Changes to an antibody Fv against the ATP synthase epsilon chain

The target is the ATP synthase epsilon chain from Bacteroidales.

Target sequence: MLQLVIVSPSGVVSRTAVEKVSFPGEMGAFTVLQGHAPLVSGLVRGEIVYAADGREERVGIVGGFVKVCRDEVEACVEIDAAKN

Starting antibody, VH and VL: VH: EVQLVESGGGLVQPGGSLRLSCAASGYTFSTYMIHWVRQAPGKGLEWIGGIVIQIDAPIFSPKFKGRFTISADTSKNTAYLQMNSLRAEDTAVYYCARSELFKAMDYWGQGTLVTVSS VL: DIQMTQSPSSLSASVGDRVTITCRASSSSINSYLHWYQQKPGKAPKLLIYSTSKLQSGVPSRFSGSRSGTDFTLTISSLQPEDFATYYCQQNYFTTFPYTFGQGTKVEIK

Backbone model:
């Protein structure tokens, strides 16, 4: 399981264990799975998508950054209030 | 009062290394970015990179990737610029500055001089 | 890279003059992510204007910023003795690196 944390300037948006998570990356959308190589990527406007308890969750963002290392996935984002 | 204080500048030979520190006070360190910006004598400002401290994620100008690294120690409210393989053209005043995510650099330190010379 | 081209590179003016400095972005994608800084000799830069037109706290109202397309303008409505400095524009459009400064505009006493 990946350990996903999404934070914004106003606090923690999500903290959960997931099998995969997709990001709107600066070079295109990408998905993180267990064993993913270390990565720091910029994020563009779009949605972070992950599954929790069999439900698809979507977090609308204006932009941000994500760091992936040893199955820890940490994103610092600006939330898109219009989509959430 | 927000303050940023750079230290660690000095004289270094070409090919050498130097670590700069940026000590922050007067605000919640972890919720801001720290940027490094340099200015060669008589020249303009050049962004080197920064760090999204909340997630410990450095970002860089492609020009400096591989030679410079940026880190932070939240227990000391301090960011660092590690400079390796220094060249004469790296001679500059090095500033640190803070910003919110995707916002302007609202507070700057007074800079520390790095001189790379034989 | 998004290039920021300032004009003029330097100017001479008298106290009381209206001064206009232009910064042209090489890409329209930067939107309002354009900021202006003032730097006096031997000192760190100081933020004046952020997000194109917003005045930083403590900055006198004689400073203003505006945009027309890819042209951004810093205006000093009535130049004061303390305004003789070098001015830089800077863009920080999200994850498009590097963040870049204009080459600077030196404002000198005539």
């Amino acid at each position: 399981m990946l350990q996903l944390v999404i934070v914004s300037p106003s606090g923690v948006v999500s903290r959960t264990a997931v099998e995969k998570v997709s990001f709107p990356g600066e070079m295109g959308a990408f998905t993180v799975l267990q064993g993913h190589a270390p990565l720091v990527s910029g994020l563009v406007r779009g949605e972070i998508v992950y599954a929790a308890d069999g439900r698809e969750e979507r977090v609308g963002i204006v932009g941000g950054f994500v760091k992936v290392c040893r199955d820890e996935v940490e994103a610092c984002v600006e939330i898109d209030a219009a989509k959430n | 009062e927000v303050q940023l204080v750079e230290s660690g500048g000095g004289l270094v030979q070409p090919g050498g290394s130097l670590r700069l520190s940026c000590a922050a006070s007067g605000y919640t360190f972890s919720t801001y970015m720290i940027h490094w910006v340099r200015q060669a004598p008589g020249k303009g400002l050049e962004w080197i990179g920064g760090i999204v401290i909340q997630i410990d994620a450095p970002i860089f100008s492609p020009k400096f990737k591989g030679r410079f690294t940026i880190s932070a120690d939240t227990s000391k409210n301090t960011a660092y610029l590690q400079m390796n393989s220094l060249r004469a053209e790296d001679t500059a005043v090095y500033y640190c500055a803070r910003s919110e995510l995707f916002k302007a650099m609202d507070y700057w330190g007074q800079g520390t001089l790095v001189t790379v010379s034989s | 890279d998004i290039q920021m081209t300032q004009s003029p590179s330097s100017l001479s003016a008298s106290v009381g003059d209206r001064v206009t400095i232009t910064c042209r972005a090489s890409s329209s994608s930067i939107n309002s992510y354009l900021h202006w800084y003032q730097q006096k000799p031997g000192k760190a830069p100081k933020l004046l204007i952020y997000s194109t037109s917003k005045l930083q706290s403590g900055v006198p109202s004689r400073f203003s910023g505006s945009r027309s397309g890819t042209d951004f303008t810093l205006t000093i409505s009535s130049l004061q003795p303390e305004d003789f400095a070098t001015y830089y524009c800077q863009q920080n459009y999200f994850t498009t690196f590097p963040y870049t400064f204009g080459q600077g505009t030196k404002v000198e006493i005539k």

No measured affinities support the stability and binding labels used here; like the structures, they are computed predictions.

Following VH p.Val52Leu/p.Leu101Tyr, the complex with the target was predicted to be less stable than the reference, which at this point was the starting design. Residues are numbered sequentially along each chain. Val52, in CDR-H2, had packed against the target's Phe65 and Cys76; Leu101, in CDR-H3, had covered Phe65, Cys76 and Val77. With Leu52 and Tyr101 the model gave no dependable placement, so no new contacts can be read. Tyrosine's extra bulk and polar hydroxyl may have suited this greasy surface poorly, but the pair cannot be separated. The reference was unchanged.

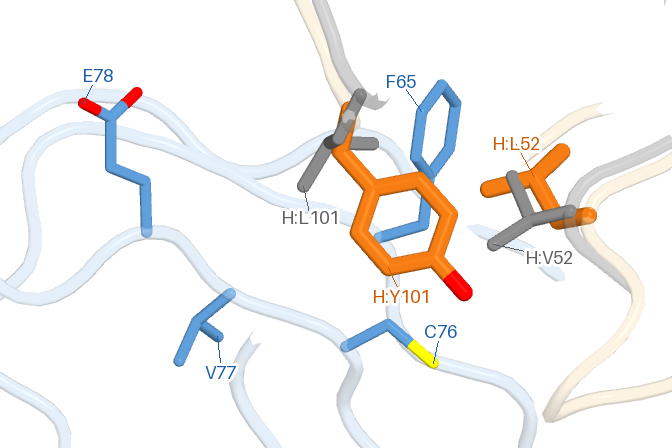
VH p.Val52Leu/p.Leu101Tyr near target Phe65, Cys76, Val77 and Glu78; old side chains are gray, new ones orange and target residues blue. Each close-up shows one of several predicted models, with close polar atoms joined by dashes; some don't hold up in repeat predictions, and the text doesn't count them.

Effect on predicted affinity, VL p.Phe94Ser/p.Thr95Leu: detrimental. Both residues sit in CDR-L3. In the reference, Phe94 lay against the target's Val62, while Thr95 hydrogen-bonded to Glu26 and packed on Gly42 and Phe65. The changed loop had no reliable pose. One plausible reading is that the polarity was swapped the wrong way round: small, polar serine offers Val62 little, and leucine cannot hydrogen-bond to Glu26 through its side chain. The starting design remained the reference.

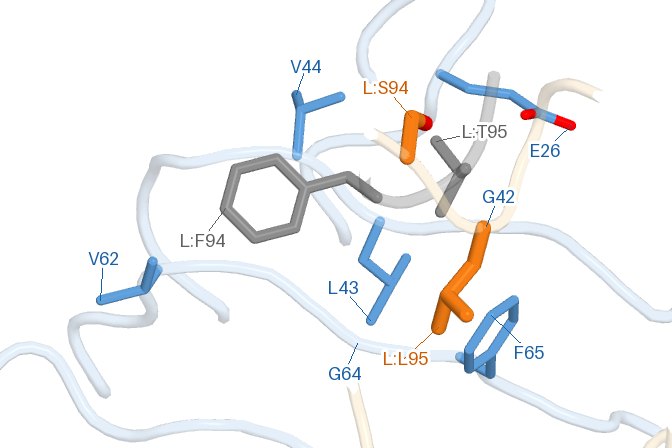
VL p.Phe94Ser/p.Thr95Leu, laid onto the earlier design's pose, with target Glu26, Gly42, Leu43, Val44, Val62, Gly64 and Phe65.

If VH p.Ile55Tyr/VL p.Phe97Asp was applied to the binder, binding was predicted to go down. Ile55, in CDR-H2, had packed on the target's Phe65, Glu74 and Cys76, and Phe97, in CDR-L3, had also rested on Phe65. Neither replacement could be placed with confidence. Aspartate gives up a large aromatic surface for a small charged group, a likely poor trade beside Phe65, though the tyrosine may have contributed too. Neither change was kept.

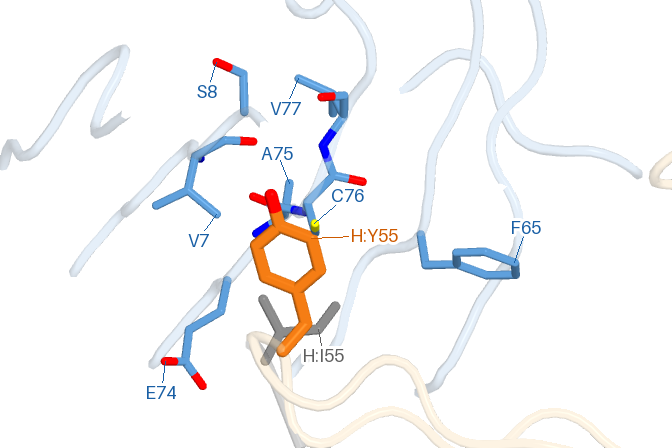
VH p.Ile55Tyr, laid onto the earlier design's pose, with target Val7, Ser8, Phe65, Glu74, Ala75, Cys76 and Val77.

Following VH p.Ile55Trp/p.Phe102His, the complex was predicted to be less stable. Here Ile55 was replaced by a much larger aromatic residue, while Phe102, in CDR-H3, gave way to a more polar ring. Phe102 had packed on the target's Gly63, Gly64 and Phe65. Again the modelled interface was too uncertain to show where the new side chains went. Histidine's polarity may have weakened a nonpolar contact, but the two changes were tested together. The reference stood.

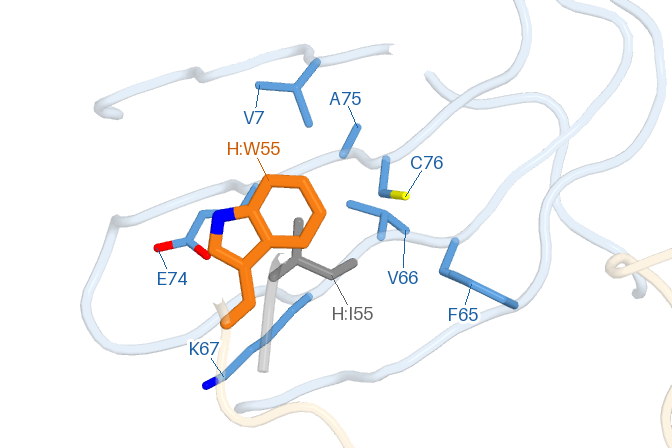
VH p.Ile55Trp with target Val7, Phe65, Val66, Lys67, Glu74, Ala75 and Cys76.

Effect on predicted affinity, VH p.Ile59Phe/p.Phe102Trp: detrimental. Ile59, in CDR-H2, had packed on the target's Phe65, close to where Phe102 covered Phe65 and the neighboring glycines. Both replacements were nonpolar, so lost greasiness is not an obvious explanation; both were also larger, and crowding is a reasonable guess. With no trustworthy pose, it remains a guess. Ile59 and Phe102 stayed in the reference.

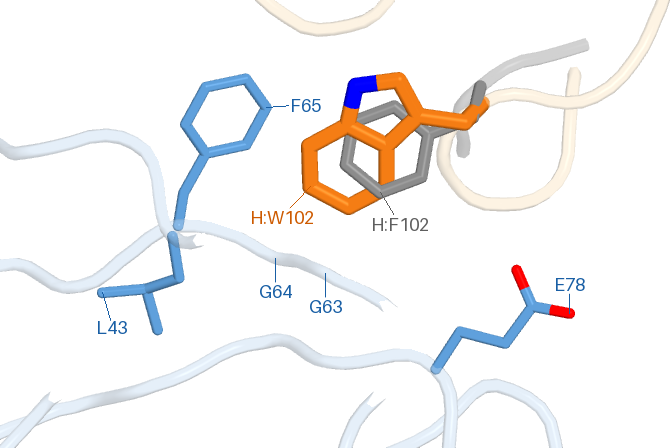
VH p.Phe102Trp with target Leu43, Gly63, Gly64, Phe65 and Glu78.

If VH p.Glu100Lys was applied to the binder, binding was predicted to go up. Glu100, in CDR-H3, had no steady contact with the target, and Lys100 only grazed Pro9. The more telling difference lay nearby: VH Lys103 now formed a salt bridge with the target's Glu78, while VH Val52 lost its packing on Cys76. Replacing an acidic residue with a basic one probably made this region of the binder more welcoming to the acidic Glu78. This was a single change, so the predicted gain belongs to it. Lys100 was carried into the new reference.

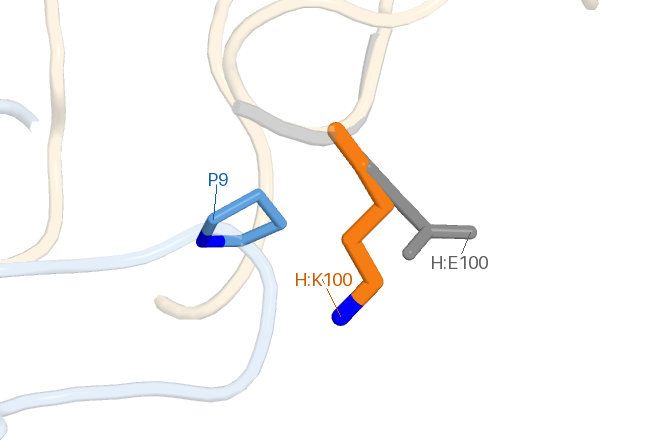
VH p.Glu100Lys with target Pro9, the old binder laid onto the new pose.

Following VL p.Thr95Gln/p.Phe97Val, the complex was predicted to be less stable. In the new reference, Thr95 hydrogen-bonded to the target's Glu26 and packed on Gly42. Gln95 instead hydrogen-bonded to the backbone of Leu43. Phe97 had packed on Phe65, whereas Val97 had no steady target contact. Valine is smaller and lacks the aromatic ring, which may explain the lost packing; the glutamine's share of the result is unknown. Thr95 and Phe97 were retained.

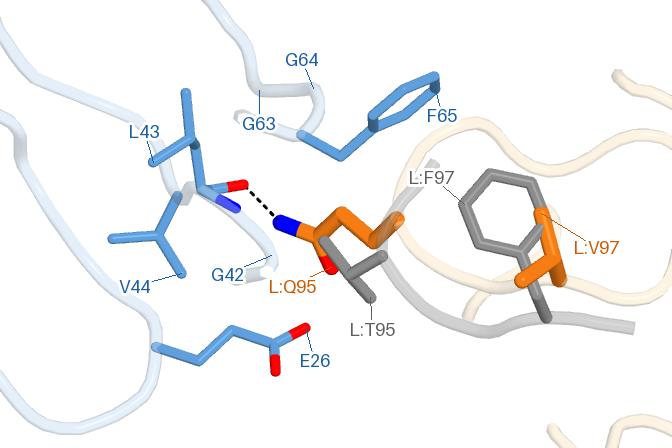
VL p.Thr95Gln/p.Phe97Val with target Glu26, Gly42, Leu43, Val44, Gly63, Gly64 and Phe65.

Effect on predicted affinity, VH p.Lys100Arg: none expected. Both side chains only brushed the target's Pro9. Lysine and arginine are both long and positively charged, so similar behavior is unsurprising at a position with so little direct contact. The reference kept Lys100.

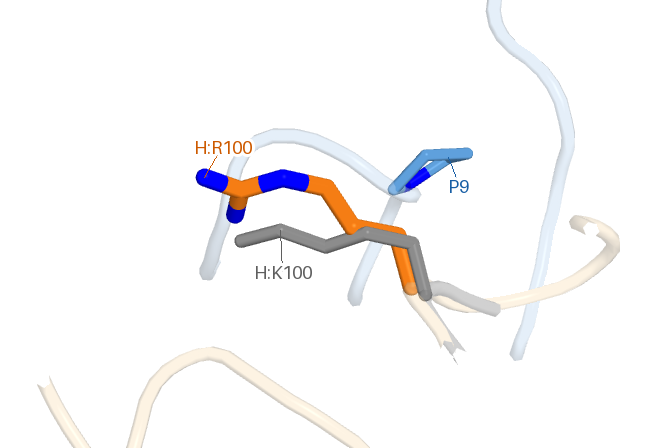
VH p.Lys100Arg with target Pro9.

If VH p.Lys103Arg/VL p.Ile30Glu was applied to the binder, binding was predicted to go up sharply. In CDR-H3, Arg103 kept what Lys103 had: packing on the target's Pro9 and a salt bridge with Glu78. In CDR-L1, neither Ile30 nor Glu30 had a steady target contact. Elsewhere, VH Phe102 lost packing on Glu78, VL Thr95 its hydrogen bond to Glu26, and VL Phe97 its packing on Phe65. The contacts therefore do not explain the size of the gain, nor which change produced it. Both entered the new reference.

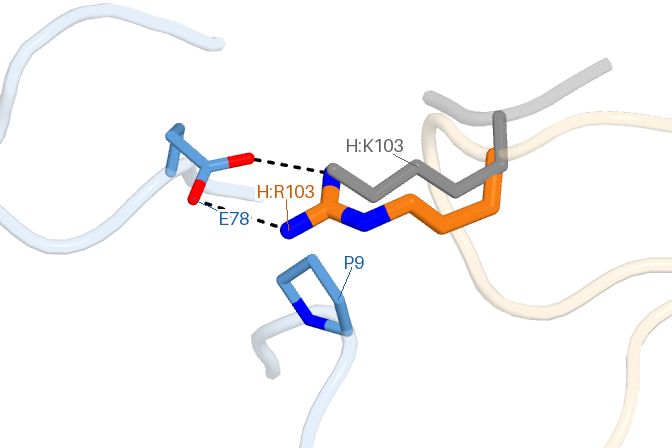
VH p.Lys103Arg with target Pro9 and Glu78.

Following VH p.Arg103Tyr/VL p.Asn31His, the complex was predicted to be much less stable. Tyr103 still packed on the target's Pro9 but lost the salt bridge with Glu78. In CDR-L1, His31 packed on Val62, which Asn31 had only skimmed. That added light-chain contact did not offset the damage. Loss of the positive charge facing Glu78 is the likeliest reason, although the histidine was not tested separately. Arg103 and Asn31 stayed.

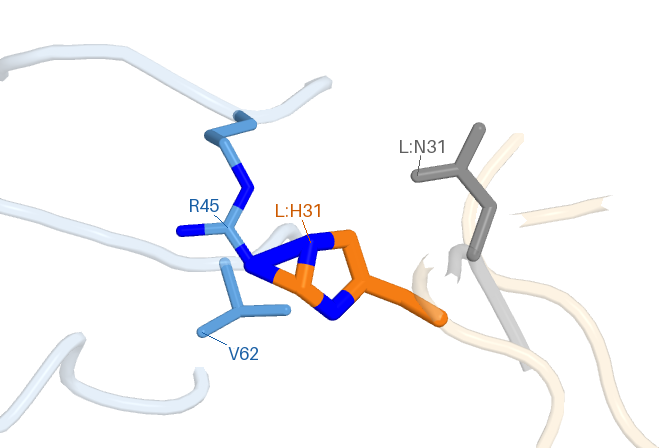
VL p.Asn31His with target Arg45 and Val62, the old binder laid onto the new pose.

Effect on predicted affinity, VH p.Leu101Val/VL p.Phe94His: strongly detrimental. In this reference, Leu101 packed on the target's Val7, Ser8, Pro9 and Cys76; the shorter Val101 only skimmed Pro9 and Cys76. Phe94 had packed on Val62, Gly63 and Glu78, but His94 made only slight contact with Leu43. New packing by VH Val52 on Cys76 and VH Lys100 on Pro9 did not compensate. Both changes reduced nonpolar surface, a probable cause that cannot be divided between them. The reference was unaltered.

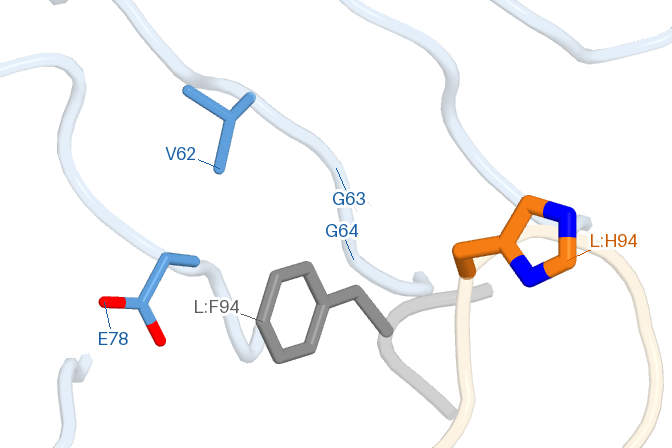
VL p.Phe94His with target Val62, Gly63, Gly64 and Glu78.

If VH p.Ile55Leu/p.Phe102Leu was applied to the binder, binding was predicted to go down sharply. The whole pose shifted. Ile55 had packed on the target's Val5 and Val7; Leu55 packed instead on Phe65, Val66, Lys67, Glu74 and Cys76, and its backbone hydrogen-bonded to Lys67. Phe102 had covered Phe65, Cys76 and Val77, while Leu102 met Gly63 and Phe65. VH Leu101 also lost its packing on Val7 and Ser8. Gaining contacts at one residue evidently did not guarantee a better predicted complex. Losing the aromatic ring at 102 may have mattered, but the pairing leaves that open. Ile55 and Phe102 remained.

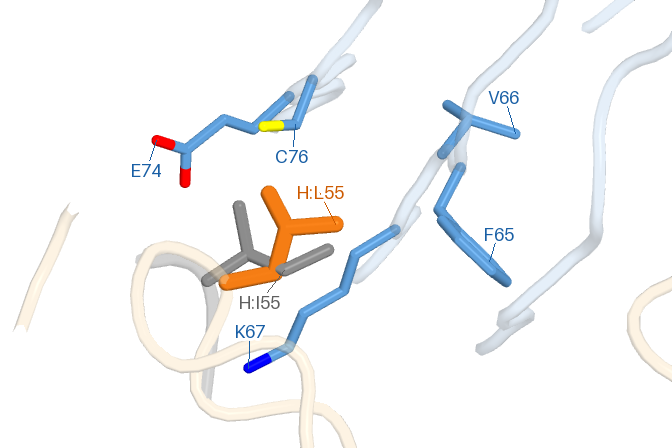
VH p.Ile55Leu with target Phe65, Val66, Lys67, Glu74 and Cys76, the old binder laid onto the new pose.

Following VH p.Ala57Met/VL p.Phe94Leu, the complex was predicted to be more stable. Ala57, in CDR-H2, had scarcely met the target's Glu74; Met57 packed on Phe65, Lys67, Glu74 and Cys76. In CDR-L3, Leu94 kept Phe94's packing on Val62, Gly63 and Glu78. Methionine's longer nonpolar side chain probably accounts for the added contact, though the gain in ranking belongs to the pair. Both changes joined the reference.

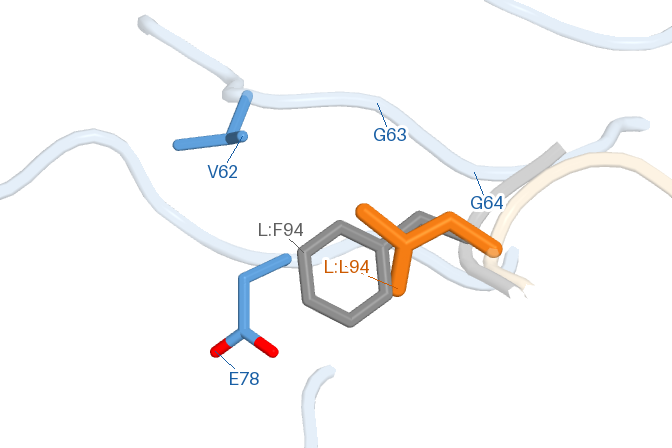
VL p.Phe94Leu with target Val62, Gly63, Gly64 and Glu78.

Effect on predicted affinity, VL p.Thr95Lys: none expected. Thr95 hydrogen-bonded to the target's Glu26, and Lys95 formed a salt bridge with the same residue. The basic side chain suits an acidic partner, yet exchanging one polar interaction for another brought no predicted advantage. Thr95 stayed in the reference.

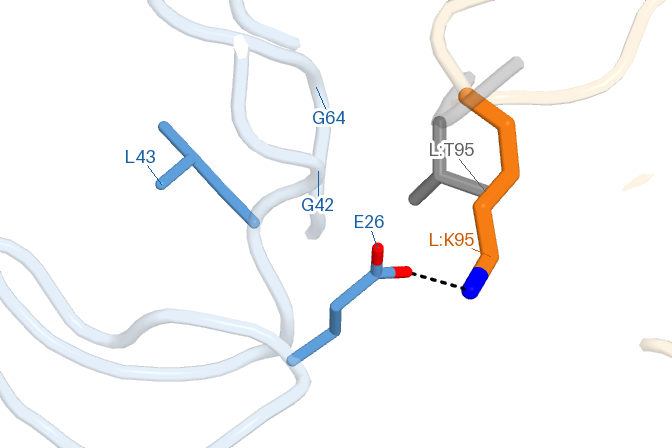
VL p.Thr95Lys with target Glu26, Gly42, Leu43 and Gly64.

If VL p.Tyr33Arg/p.Tyr93Arg was applied to the binder, binding was predicted to go up. Tyr33, in CDR-L1, had hydrogen-bonded to the target's Glu78, whereas Arg33 only grazed it. At position 93, in CDR-L3, neither tyrosine nor arginine had a steady target contact. The listed contacts do not explain the improvement. Added positive charge near Glu78 may have helped, but the two arginines were not separated. Both were carried forward.

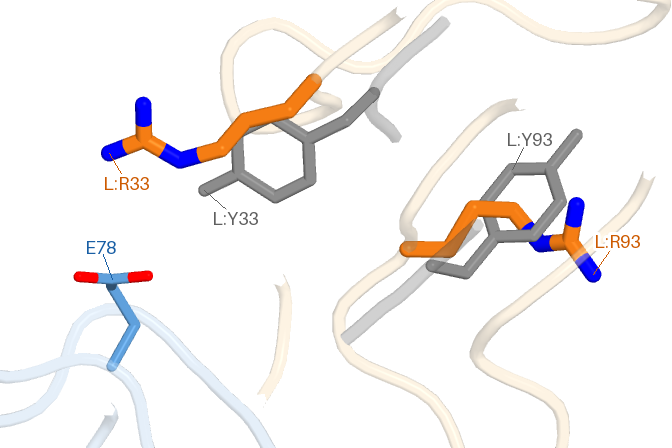
VL p.Tyr33Arg/p.Tyr93Arg with target Glu78.

This last candidate was the best overall, predicted to bind far better than the starting design. It combined VH p.Glu100Lys/p.Lys103Arg/p.Ala57Met with VL p.Ile30Glu/p.Phe94Leu/p.Tyr33Arg/p.Tyr93Arg.

Final antibody, VH and VL: VH: EVQLVESGGGLVQPGGSLRLSCAASGYTFSTYMIHWVRQAPGKGLEWIGGIVIQIDMPIFSPKFKGRFTISADTSKNTAYLQMNSLRAEDTAVYYCARSKLFRAMDYWGQGTLVTVSS VL: DIQMTQSPSSLSASVGDRVTITCRASSSSENSRLHWYQQKPGKAPKLLIYSTSKLQSGVPSRFSGSRSGTDFTLTISSLQPEDFATYYCQQNRLTTFPYTFGQGTKVEIK

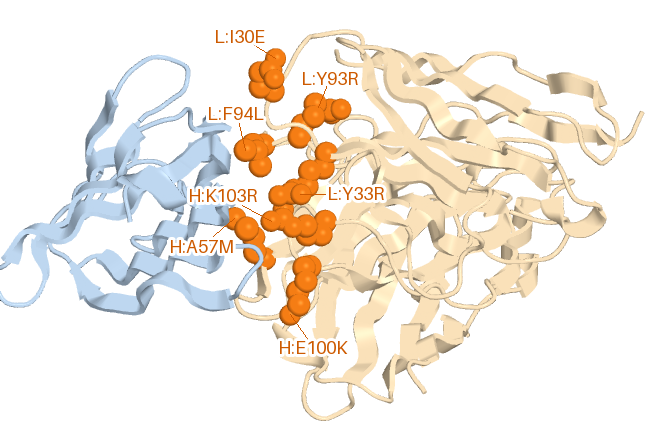
The whole final complex, with the target pale blue, the binder pale orange and the side chains that differ from the start shown as orange spheres.

The predictions favor a binder that joins a nonpolar heavy-chain surface to positive charge near the target's Glu78. In VH, Ile55, Ile59, Leu101 and Phe102 cover a patch that includes Val5, Val7, Phe65, Cys76 and Val77. Every replacement tried at these positions ranked worse, including other nonpolar residues, but always alongside another change, so keeping them is sensible rather than proven. Met57 appears to extend the patch.

At VH 103, a basic side chain, particularly arginine, is favored for its salt bridge with Glu78; tyrosine is best avoided. At VH 100, lysine was better than glutamate on its own, and arginine was equivalent. In VL, position 94 seems to need a nonpolar side chain against Val62: leucine was in a favorable pair, serine and histidine in unfavorable ones. Position 95 can be threonine or lysine, both of which can engage Glu26, while leucine and glutamine came in losing pairs. Phe97 is safer left alone than changed to aspartate or valine. Arg33 and Arg93 are favored together, and Glu30 only alongside VH Arg103; their separate contributions remain unknown.